# Mutations of a nanobody designed against a Nitrosotalea CheY-like receiver

Target, a CheY-like receiver from Nitrosotalea: MSDEANREKHTYTALVVDDDEDTVNLFTEFLEIYDVAVVGKAFDGRQAAQIFQDMSPDIIFSDVMMPEYDGFYALENIKKIKPQAIMVMITGDVRADTIHKLEKLGADAIIYKPFDMQSVMKTVNNLLAKTVCPTSNT

Starting nanobody, numbered sequentially along the chain: QLQLVESGGGLVQAGGSMRLSCAASGFISNYLVGWHRQAPGKQRELVAKIYKGMTFYDDSVKGRFTISRDNTKNTVYLQMNSLKVEDTAVYYCAAGRVRVRNNFDYWGQGTQVTVSS

The two are predicted to dock like this:
Amino acid sequence: MSDEANREKHTYTALVVDDDEDTVNLFTEFLEIYDVAVVGKAFDGRQAAQIFQDMSPDIIFSDVMMPEYDGFYALENIKKIKPQAIMVMITGDVRADTIHKLEKLGADAIIYKPFDMQSVMKTVNNLLAKTVCPTSNT
Amino acid sequence: QLQLVESGGGLVQAGGSMRLSCAASGFISNYLVGWHRQAPGKQRELVAKIYKGMTFYDDSVKGRFTISRDNTKNTVYLQMNSLKVEDTAVYYCAAGRVRVRNNFDYWGQGTQVTVSS
């Protein structure tokens, strides 16, 4: 399976987590423009952990503040399943204790609202480049 | 029916700043809201749009313009800094439901922005 076309379209997979369906759909649209395939959509932290277990996406985008099962729940439970999971957390809360908690739970990046989607992809590409060995090995 | 009213336009010197406001007649927090502009003889172009905490900018304004919202005032703002003569246009506020494609159902009347050298 070394087709040049398949190598060029080395598609990363994502799970998008937010309690607002329109946010999930718009975020998905943007990711797919950048050739990131969204394989799961979750609307709370418990659903996020279940879909992660089922789909094993390369990267997870999660809002922090959601009713009942929030982004802290998602972050903690997904990292228990797979400590190497790439968790990108999205928050409007810039308080130091919120940021400290996200870092202690193992967030790989924190994106603050409001955010520019092109800047999000710069962060994403840096995270994915660190964890994926591209086909540059001969 | 959602009604949108722009304000804040006018004359400004190149390098200056201006803030446009878009006041909505109804609850706007679940809408995609965008600023478009149209210079004489040109097609209307998207400048910036916002949905909740997500923002999008045209490359020509990135780093100079900031879109924001105040849900308590039901208002969306466009802060325009480092203005250039080519930013001269009628600026329109538009709103619509989130869709796969950018589709704005409601439009304001527009506010003139003139940037002089």
């Amino acid at each position: 399976m070394s087709d040049e076309a398949n190598r060029e379209k080395h598609t990363y997979t994502a799970l998008v987590v937010d309690d607002d369906e329109d946010t999930v759909n718009l975020f998905t649209e943007f990711l797919e423009i950048y050739d990131v395939a969204v394989v799961g959509k979750a609307f709370d932290g418990r659903q996020a952990a279940q879909i992660f277990q089922d789909m094993s996406p390369d990267i997870i985008f999660s809002d922090v503040m959601m009713p009942e099962y929030d982004g802290f729940y998602a972050l903690e439970n997904i990292k228990k399943i797979k400590p190497q999971a790439i968790m990108v957390m999205i928050t409007g809360d810039v308080r130091a204790d919120t940021i400290h908690k996200l870092e202690k739970l193992g967030a790989d990046a924190i994106i603050y609202k409001p955010f520019d989607m092109q800047s999000v992809m710069k962060t994403v590409n840096n995270l994915l480049a660190k964890t994926v060995c591209p086909t540059s090995n001969t | 029916q959602l009604q949108l009213v722009e304000s804040g336009g006018g004359l400004v010197q190149a390098g200056g700043s201006m803030r446009l406001s878009c006041a909505a007649s109804g609850f706007i927090s679940n809408y995609l809201v965008g600023w478009h502009r149209q210079a004489p003889g040109k097609q209307r172009e998207l400048v910036a749009k916002i949905y909740k905490g997500m923002t999008f900018y045209d490359d020509s304004v990135k780093g100079r313009f900031t879109i924001s919202r105040d849900n308590t005032k039901n208002t969306v703002y466009l802060q325009m800094n480092s203005l250039k003569v080519e930013d001269t246009a009628v600026y329109y506020c538009a709103a619509g439901r989130v869709r796969v494609r950018n589709n704005f159902d409601y439009w304001g009347q527009g506010t003139q922005v003139t940037v002089s050298s």

All structures and binding effects are computed rather than measured, with mutants compared by a model's score for the interface.

(1) The nanobody mutation p.Lys52Gly, in CDR2, lowers predicted affinity relative to the starting design. Lys52 forms a salt bridge with target Asp20, which glycine cannot replace. The mutant has no reliable modelled pose, so the lost charge pair is only the likely cause.

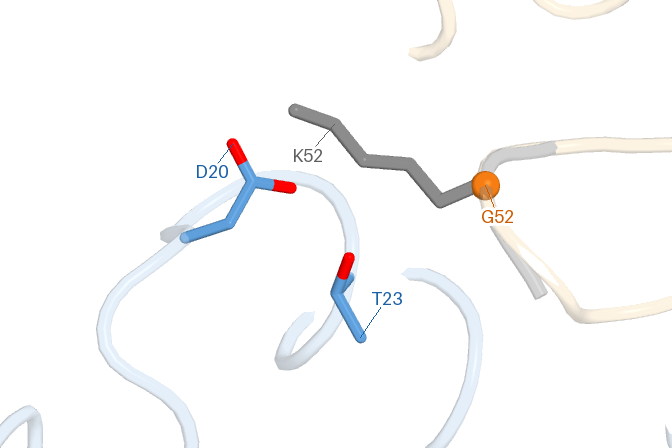
Close-up of p.Lys52Gly overlaid on the earlier pose, with the old residue in gray, the new in orange, and target Asp20 and Thr23 in blue. Dashes in these pictures mark polar contacts in a single prediction; some don't hold up in repeat predictions, and the text doesn't count them.

(2) At the neighboring position, p.Tyr51Asn is inferior by the score, and the starting sequence remains the working design. Tyr51 hydrogen-bonds to target Asp20 and rests against the target's helical residues Asp22, Thr23 and Leu26. Asparagine is probably too short to do both, although the mutant's placement is uncertain.

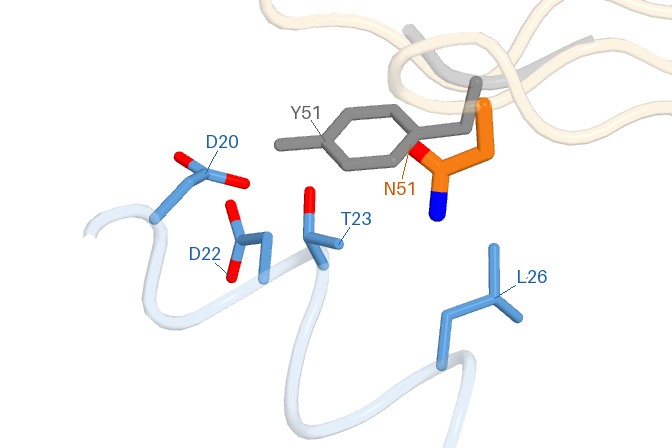
The p.Tyr51Asn mutant overlaid on the earlier pose, with target Asp20, Asp22, Thr23 and Leu26.

(3) Together, p.Thr55Ser and p.Tyr57Ser in CDR2 raise predicted affinity, and both are carried forward. Ser55 keeps threonine's backbone-to-backbone hydrogen bonds with target Phe115 and Met117, while Ser57 gives up tyrosine's contact with target Asp116. Elsewhere, nanobody Lys49 and Met54 gain contact with target Phe30, and framework Lys62 loses its hydrogen bond to target Gln118. Smaller side chains may let CDR2 settle against Phe30, but this mutant does not separate their contributions.

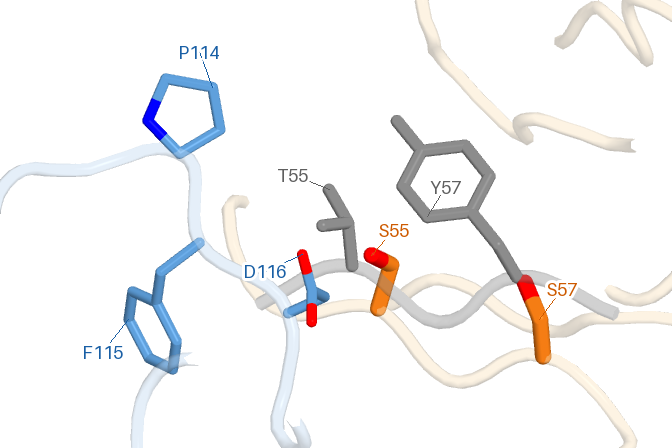
The p.Thr55Ser and p.Tyr57Ser sites beside target Pro114, Phe115 and Asp116.

(4) The CDR2 mutant p.Phe56Leu is superior by the score and becomes the working design. Phe56 contacts target Phe30, whereas Leu56 reaches both Phe30 and Met117. A branched aliphatic side chain seems to fit this hydrophobic surface better than a flat ring.

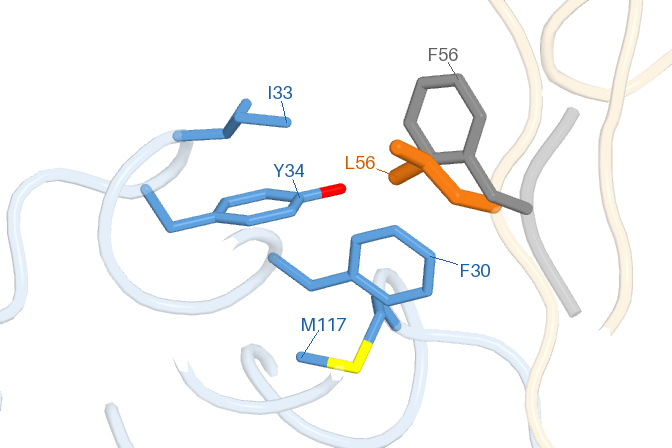
The p.Phe56Leu site with target Phe30, Ile33, Tyr34 and Met117.

(5) With p.Met54Ile and p.Leu56Phe, predicted affinity is much lower. In the working design, Met54 of CDR2 lies among target Thr23, Leu26, Phe27, Phe30 and Phe115. Isoleucine, branched near the backbone, may fit this mostly hydrophobic pocket less well than flexible methionine. However, the pose is unresolved, and the second mutation reverses the preceding gain, so the loss cannot be assigned to Ile54 alone.

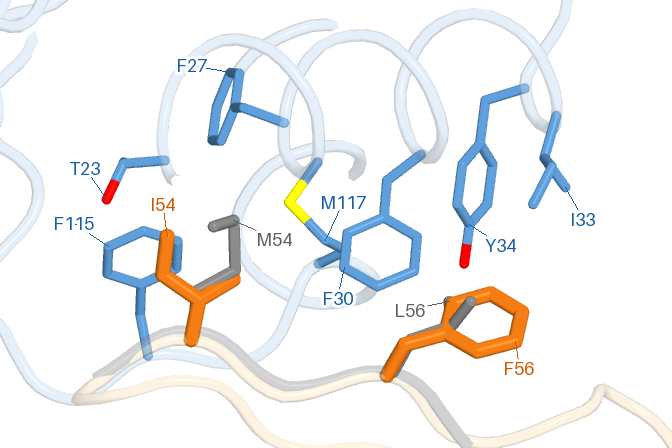
The p.Met54Ile and p.Leu56Phe sites, with target residues including Phe27, Phe30, Phe115 and Met117.

(6) Applied to the current working design, p.Tyr51Asn is markedly inferior by the score. No dependable pose emerges. As in mutant 2, removing the ring that spans target Asp22, Thr23 and Leu26, along with its hydrogen bond to Asp20, is the probable explanation.

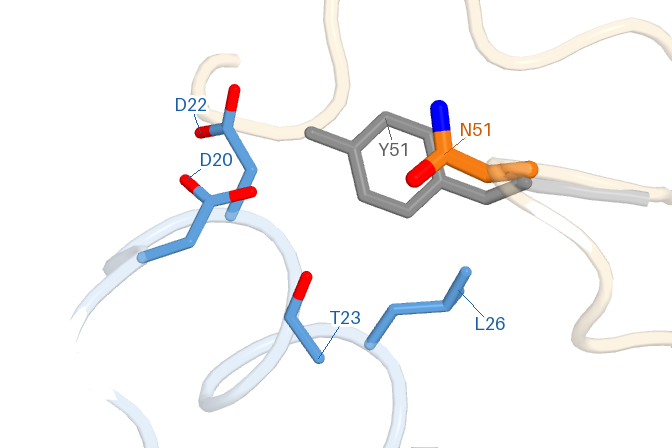
The p.Tyr51Asn site facing target Asp20, Asp22, Thr23 and Leu26.

(7) Combining p.Gly53Asp and p.Met54Gly in CDR2 lowers predicted affinity sharply. Gly53 makes a backbone hydrogen bond with target Phe115, a close approach that a charged side chain could disturb. Glycine at position 54 also removes the side chain that fills the pocket. Either change could be responsible, and the model cannot place the mutant with confidence.

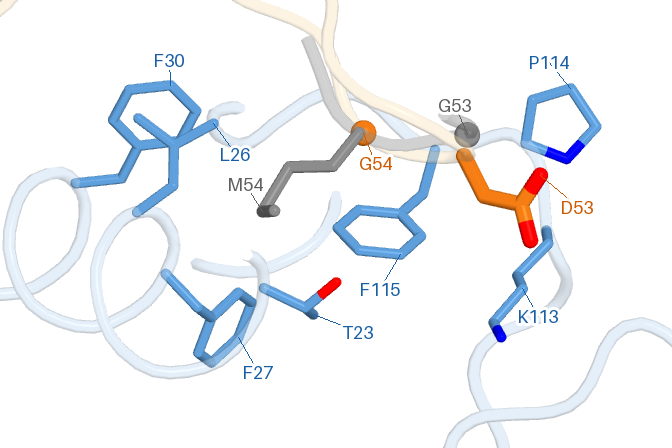
The p.Gly53Asp and p.Met54Gly mutant overlaid on the earlier pose, with target residues including Phe27, Phe30, Lys113 and Phe115.

(8) In CDR3, p.Val100Asn gives higher predicted affinity and joins the working design. Neither valine nor asparagine touches the target consistently, so the contacts do not explain the gain.

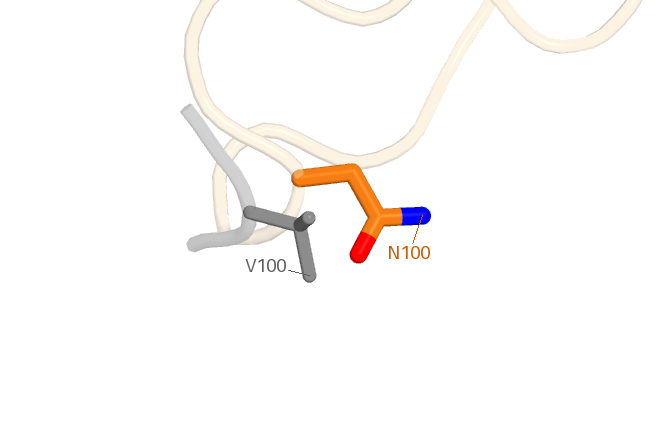
The p.Val100Asn site, with no target residue near enough to draw.

(9) In the background containing Asn100, p.Tyr51Asn yields much lower predicted affinity. Tyr51 still bonds to target Asp20 and covers the adjacent helix in the working design, while the mutant again lacks a well-defined pose. The retained mutations apparently do not compensate for losing this tyrosine.

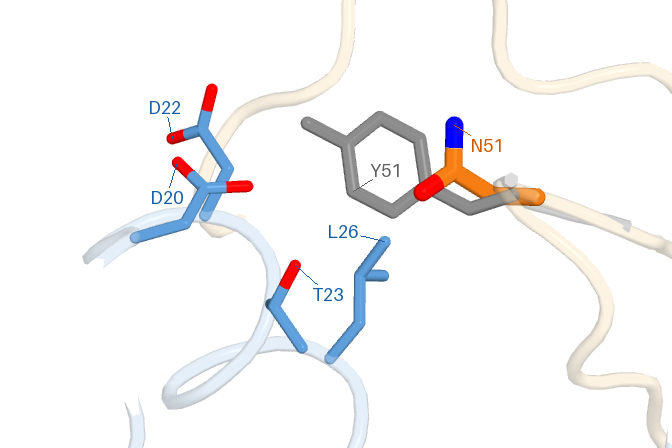
Close-up of p.Tyr51Asn with target Asp20, Asp22, Thr23 and Leu26.

(10) The pair p.Tyr51Phe and p.Leu56Tyr is inferior by the score. Phe51 preserves the packing against target Asp22, Thr23 and Leu26 but has no hydroxyl to bond with Asp20. Tyr56 keeps target Phe30 and loses Met117, which nanobody Met54 now touches. The missing hydrogen bond, the return of a ring at position 56, or both may account for the decline.

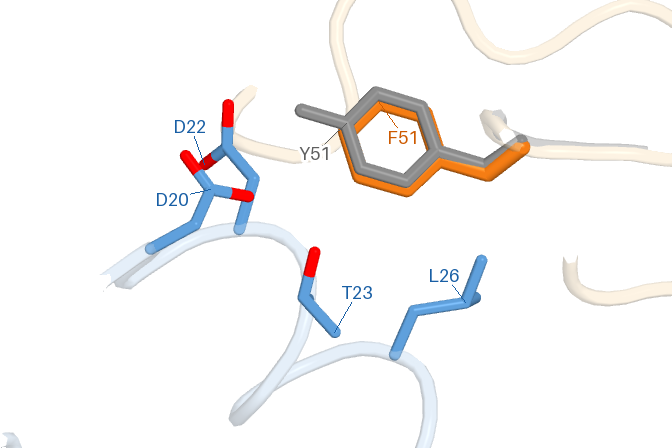
The p.Tyr51Phe site with target Asp20, Asp22, Thr23 and Leu26.

(11) A mutant carrying p.Leu32Trp in CDR1 and p.Gly53Leu in CDR2 is far inferior by the score. Leu32 only grazes target Leu26, whereas Gly53 pairs with the backbone of target Phe115. Leucine at position 53 may crowd that target loop, but the bulky tryptophan could also interfere. The complex is too uncertain to show the new contacts.

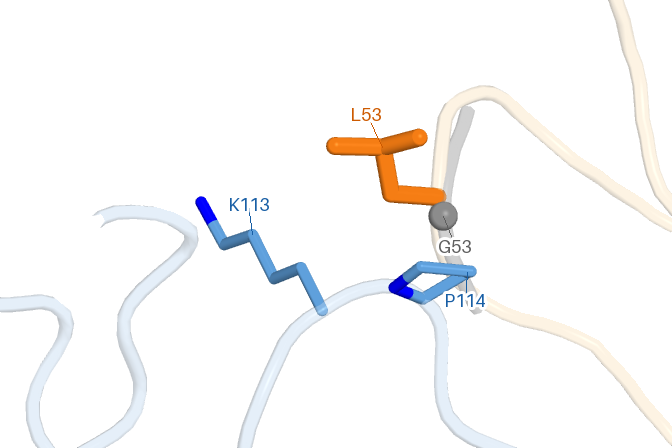
The p.Gly53Leu site next to target Lys113 and Pro114.

(12) When p.Tyr51His accompanies p.Met54Tyr, predicted affinity is far lower. Both original residues contact target Thr23 and Leu26, and replacing them leaves no credible pose. Histidine may fall short of target Asp20, and a rigid, hydroxyl-bearing ring may not suit the methionine pocket.

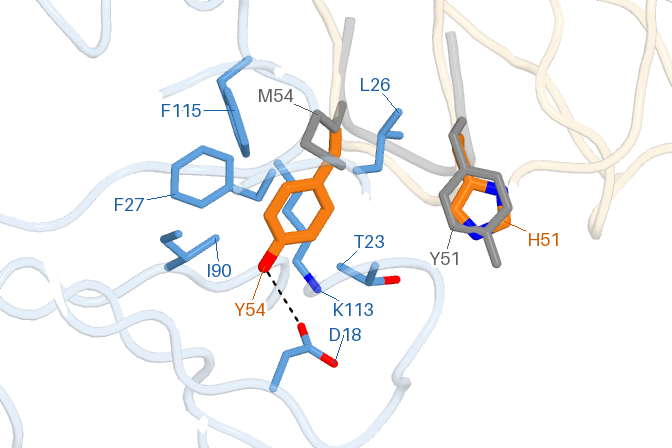
The p.Tyr51His and p.Met54Tyr sites, with target residues including Thr23, Leu26, Phe27 and Phe115.

(13) The reversion p.Ser55Thr is strongly inferior by the score. Both residues pair through their backbones with target Phe115 and Met117, but here only serine makes an additional hydrogen bond to the Phe115 backbone. That bond is an incomplete explanation, since Thr55 makes it in the starting design. Threonine's extra methyl group may instead be hard to accommodate, which would also fit a contribution from Ser55 in mutant 3.

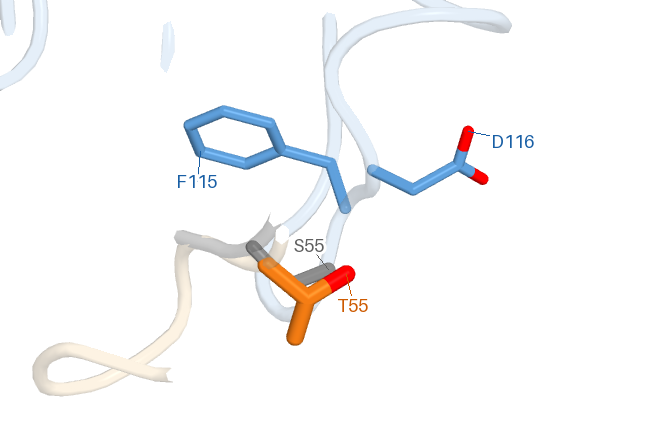
The p.Ser55Thr site alongside target Phe115 and Asp116.

(14) On its own, p.Tyr51His lowers predicted affinity greatly. Of tyrosine's target contacts, His51 keeps only Leu26, losing the Asp20 hydrogen bond and the packing with Asp22 and Thr23. Nanobody Arg99, in CDR3, also loses its salt bridges to target Glu21 and Asp22. This suggests that Tyr51 helps position the neighboring loop against the acidic end of the helix.

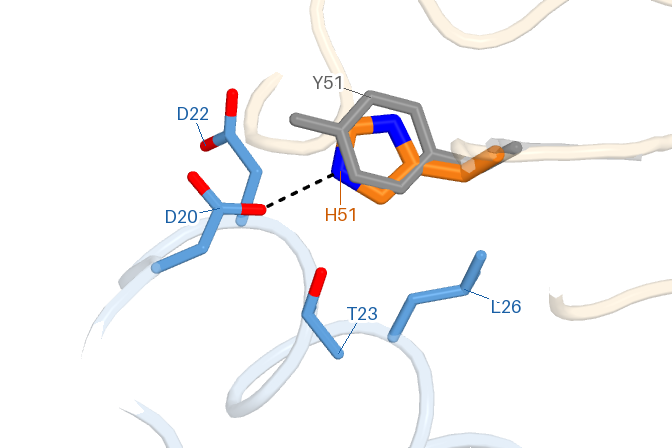
The p.Tyr51His site with target Asp20, Asp22, Thr23 and Leu26.

(15) The single mutant p.Met54Gly is far inferior by the score. Glycine offers nothing to replace methionine's packing with target Thr23, Leu26, Phe27, Phe30 and Phe115, and no convincing pose is found. With position 53 unchanged, the loss traces to position 54, probably through the emptied pocket.

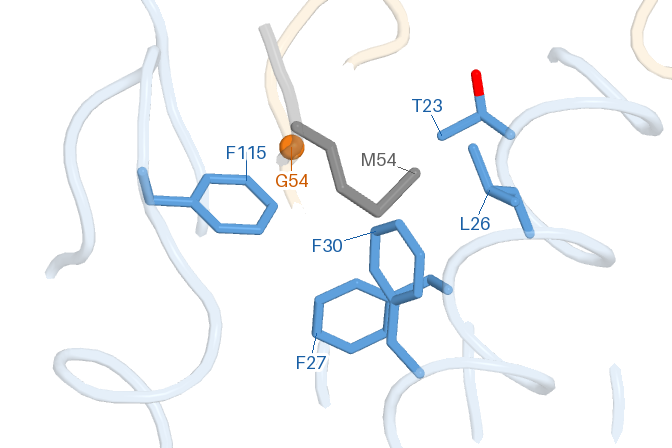
The p.Met54Gly site among target Thr23, Leu26, Phe27, Phe30 and Phe115.

The best design overall is mutant 8, carrying p.Thr55Ser, p.Phe56Leu, p.Tyr57Ser and p.Val100Asn. Its predicted affinity is much higher than that of the starting nanobody, and its interface is modelled with moderate confidence.

Final nanobody: QLQLVESGGGLVQAGGSMRLSCAASGFISNYLVGWHRQAPGKQRELVAKIYKGMSLSDDSVKGRFTISRDNTKNTVYLQMNSLKVEDTAVYYCAAGRVRNRNNFDYWGQGTQVTVSS

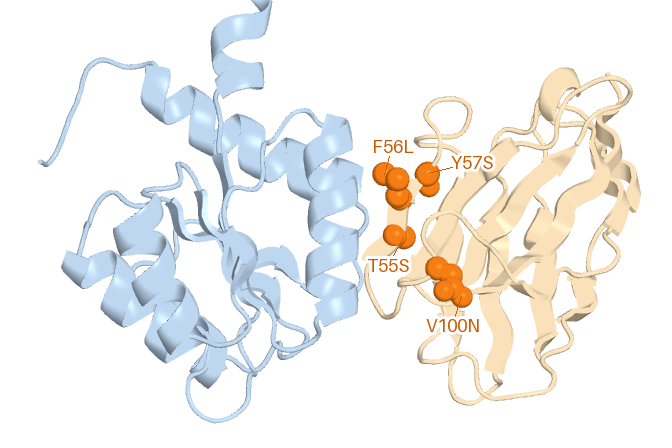
The whole final complex, with the target in pale blue, the nanobody in pale orange and the side chains that differ from the start as orange spheres.

The predictions favor a binder whose CDR2 pairs with the target backbone at Phe115 and Met117 while covering the adjacent hydrophobic surface. The preferred binder residues are small ones at the backbone pairing, Gly53 and Ser55, a flexible Met54 in the phenylalanine-lined pocket, and an aliphatic Leu56 against target Phe30 and Met117. Position 51 favors tyrosine, which offers both a ring for the helix and a hydroxyl for target Asp20.

Positive side chains complement the target's acidic residues: nanobody Lys52 pairs with Asp20, Lys49 with Glu29, and Arg99 with Glu21 and Asp22, although only Lys52 is tested by mutation. Nanobody Ser57 and Asn100 are retained without direct contacts. The predictions argue against glycine at position 52 or 54, asparagine or histidine at 51, threonine at 55 and an aromatic ring at 56. Side chains at 53, and isoleucine or tyrosine at 54, also appear best avoided, though that evidence comes only from double mutants.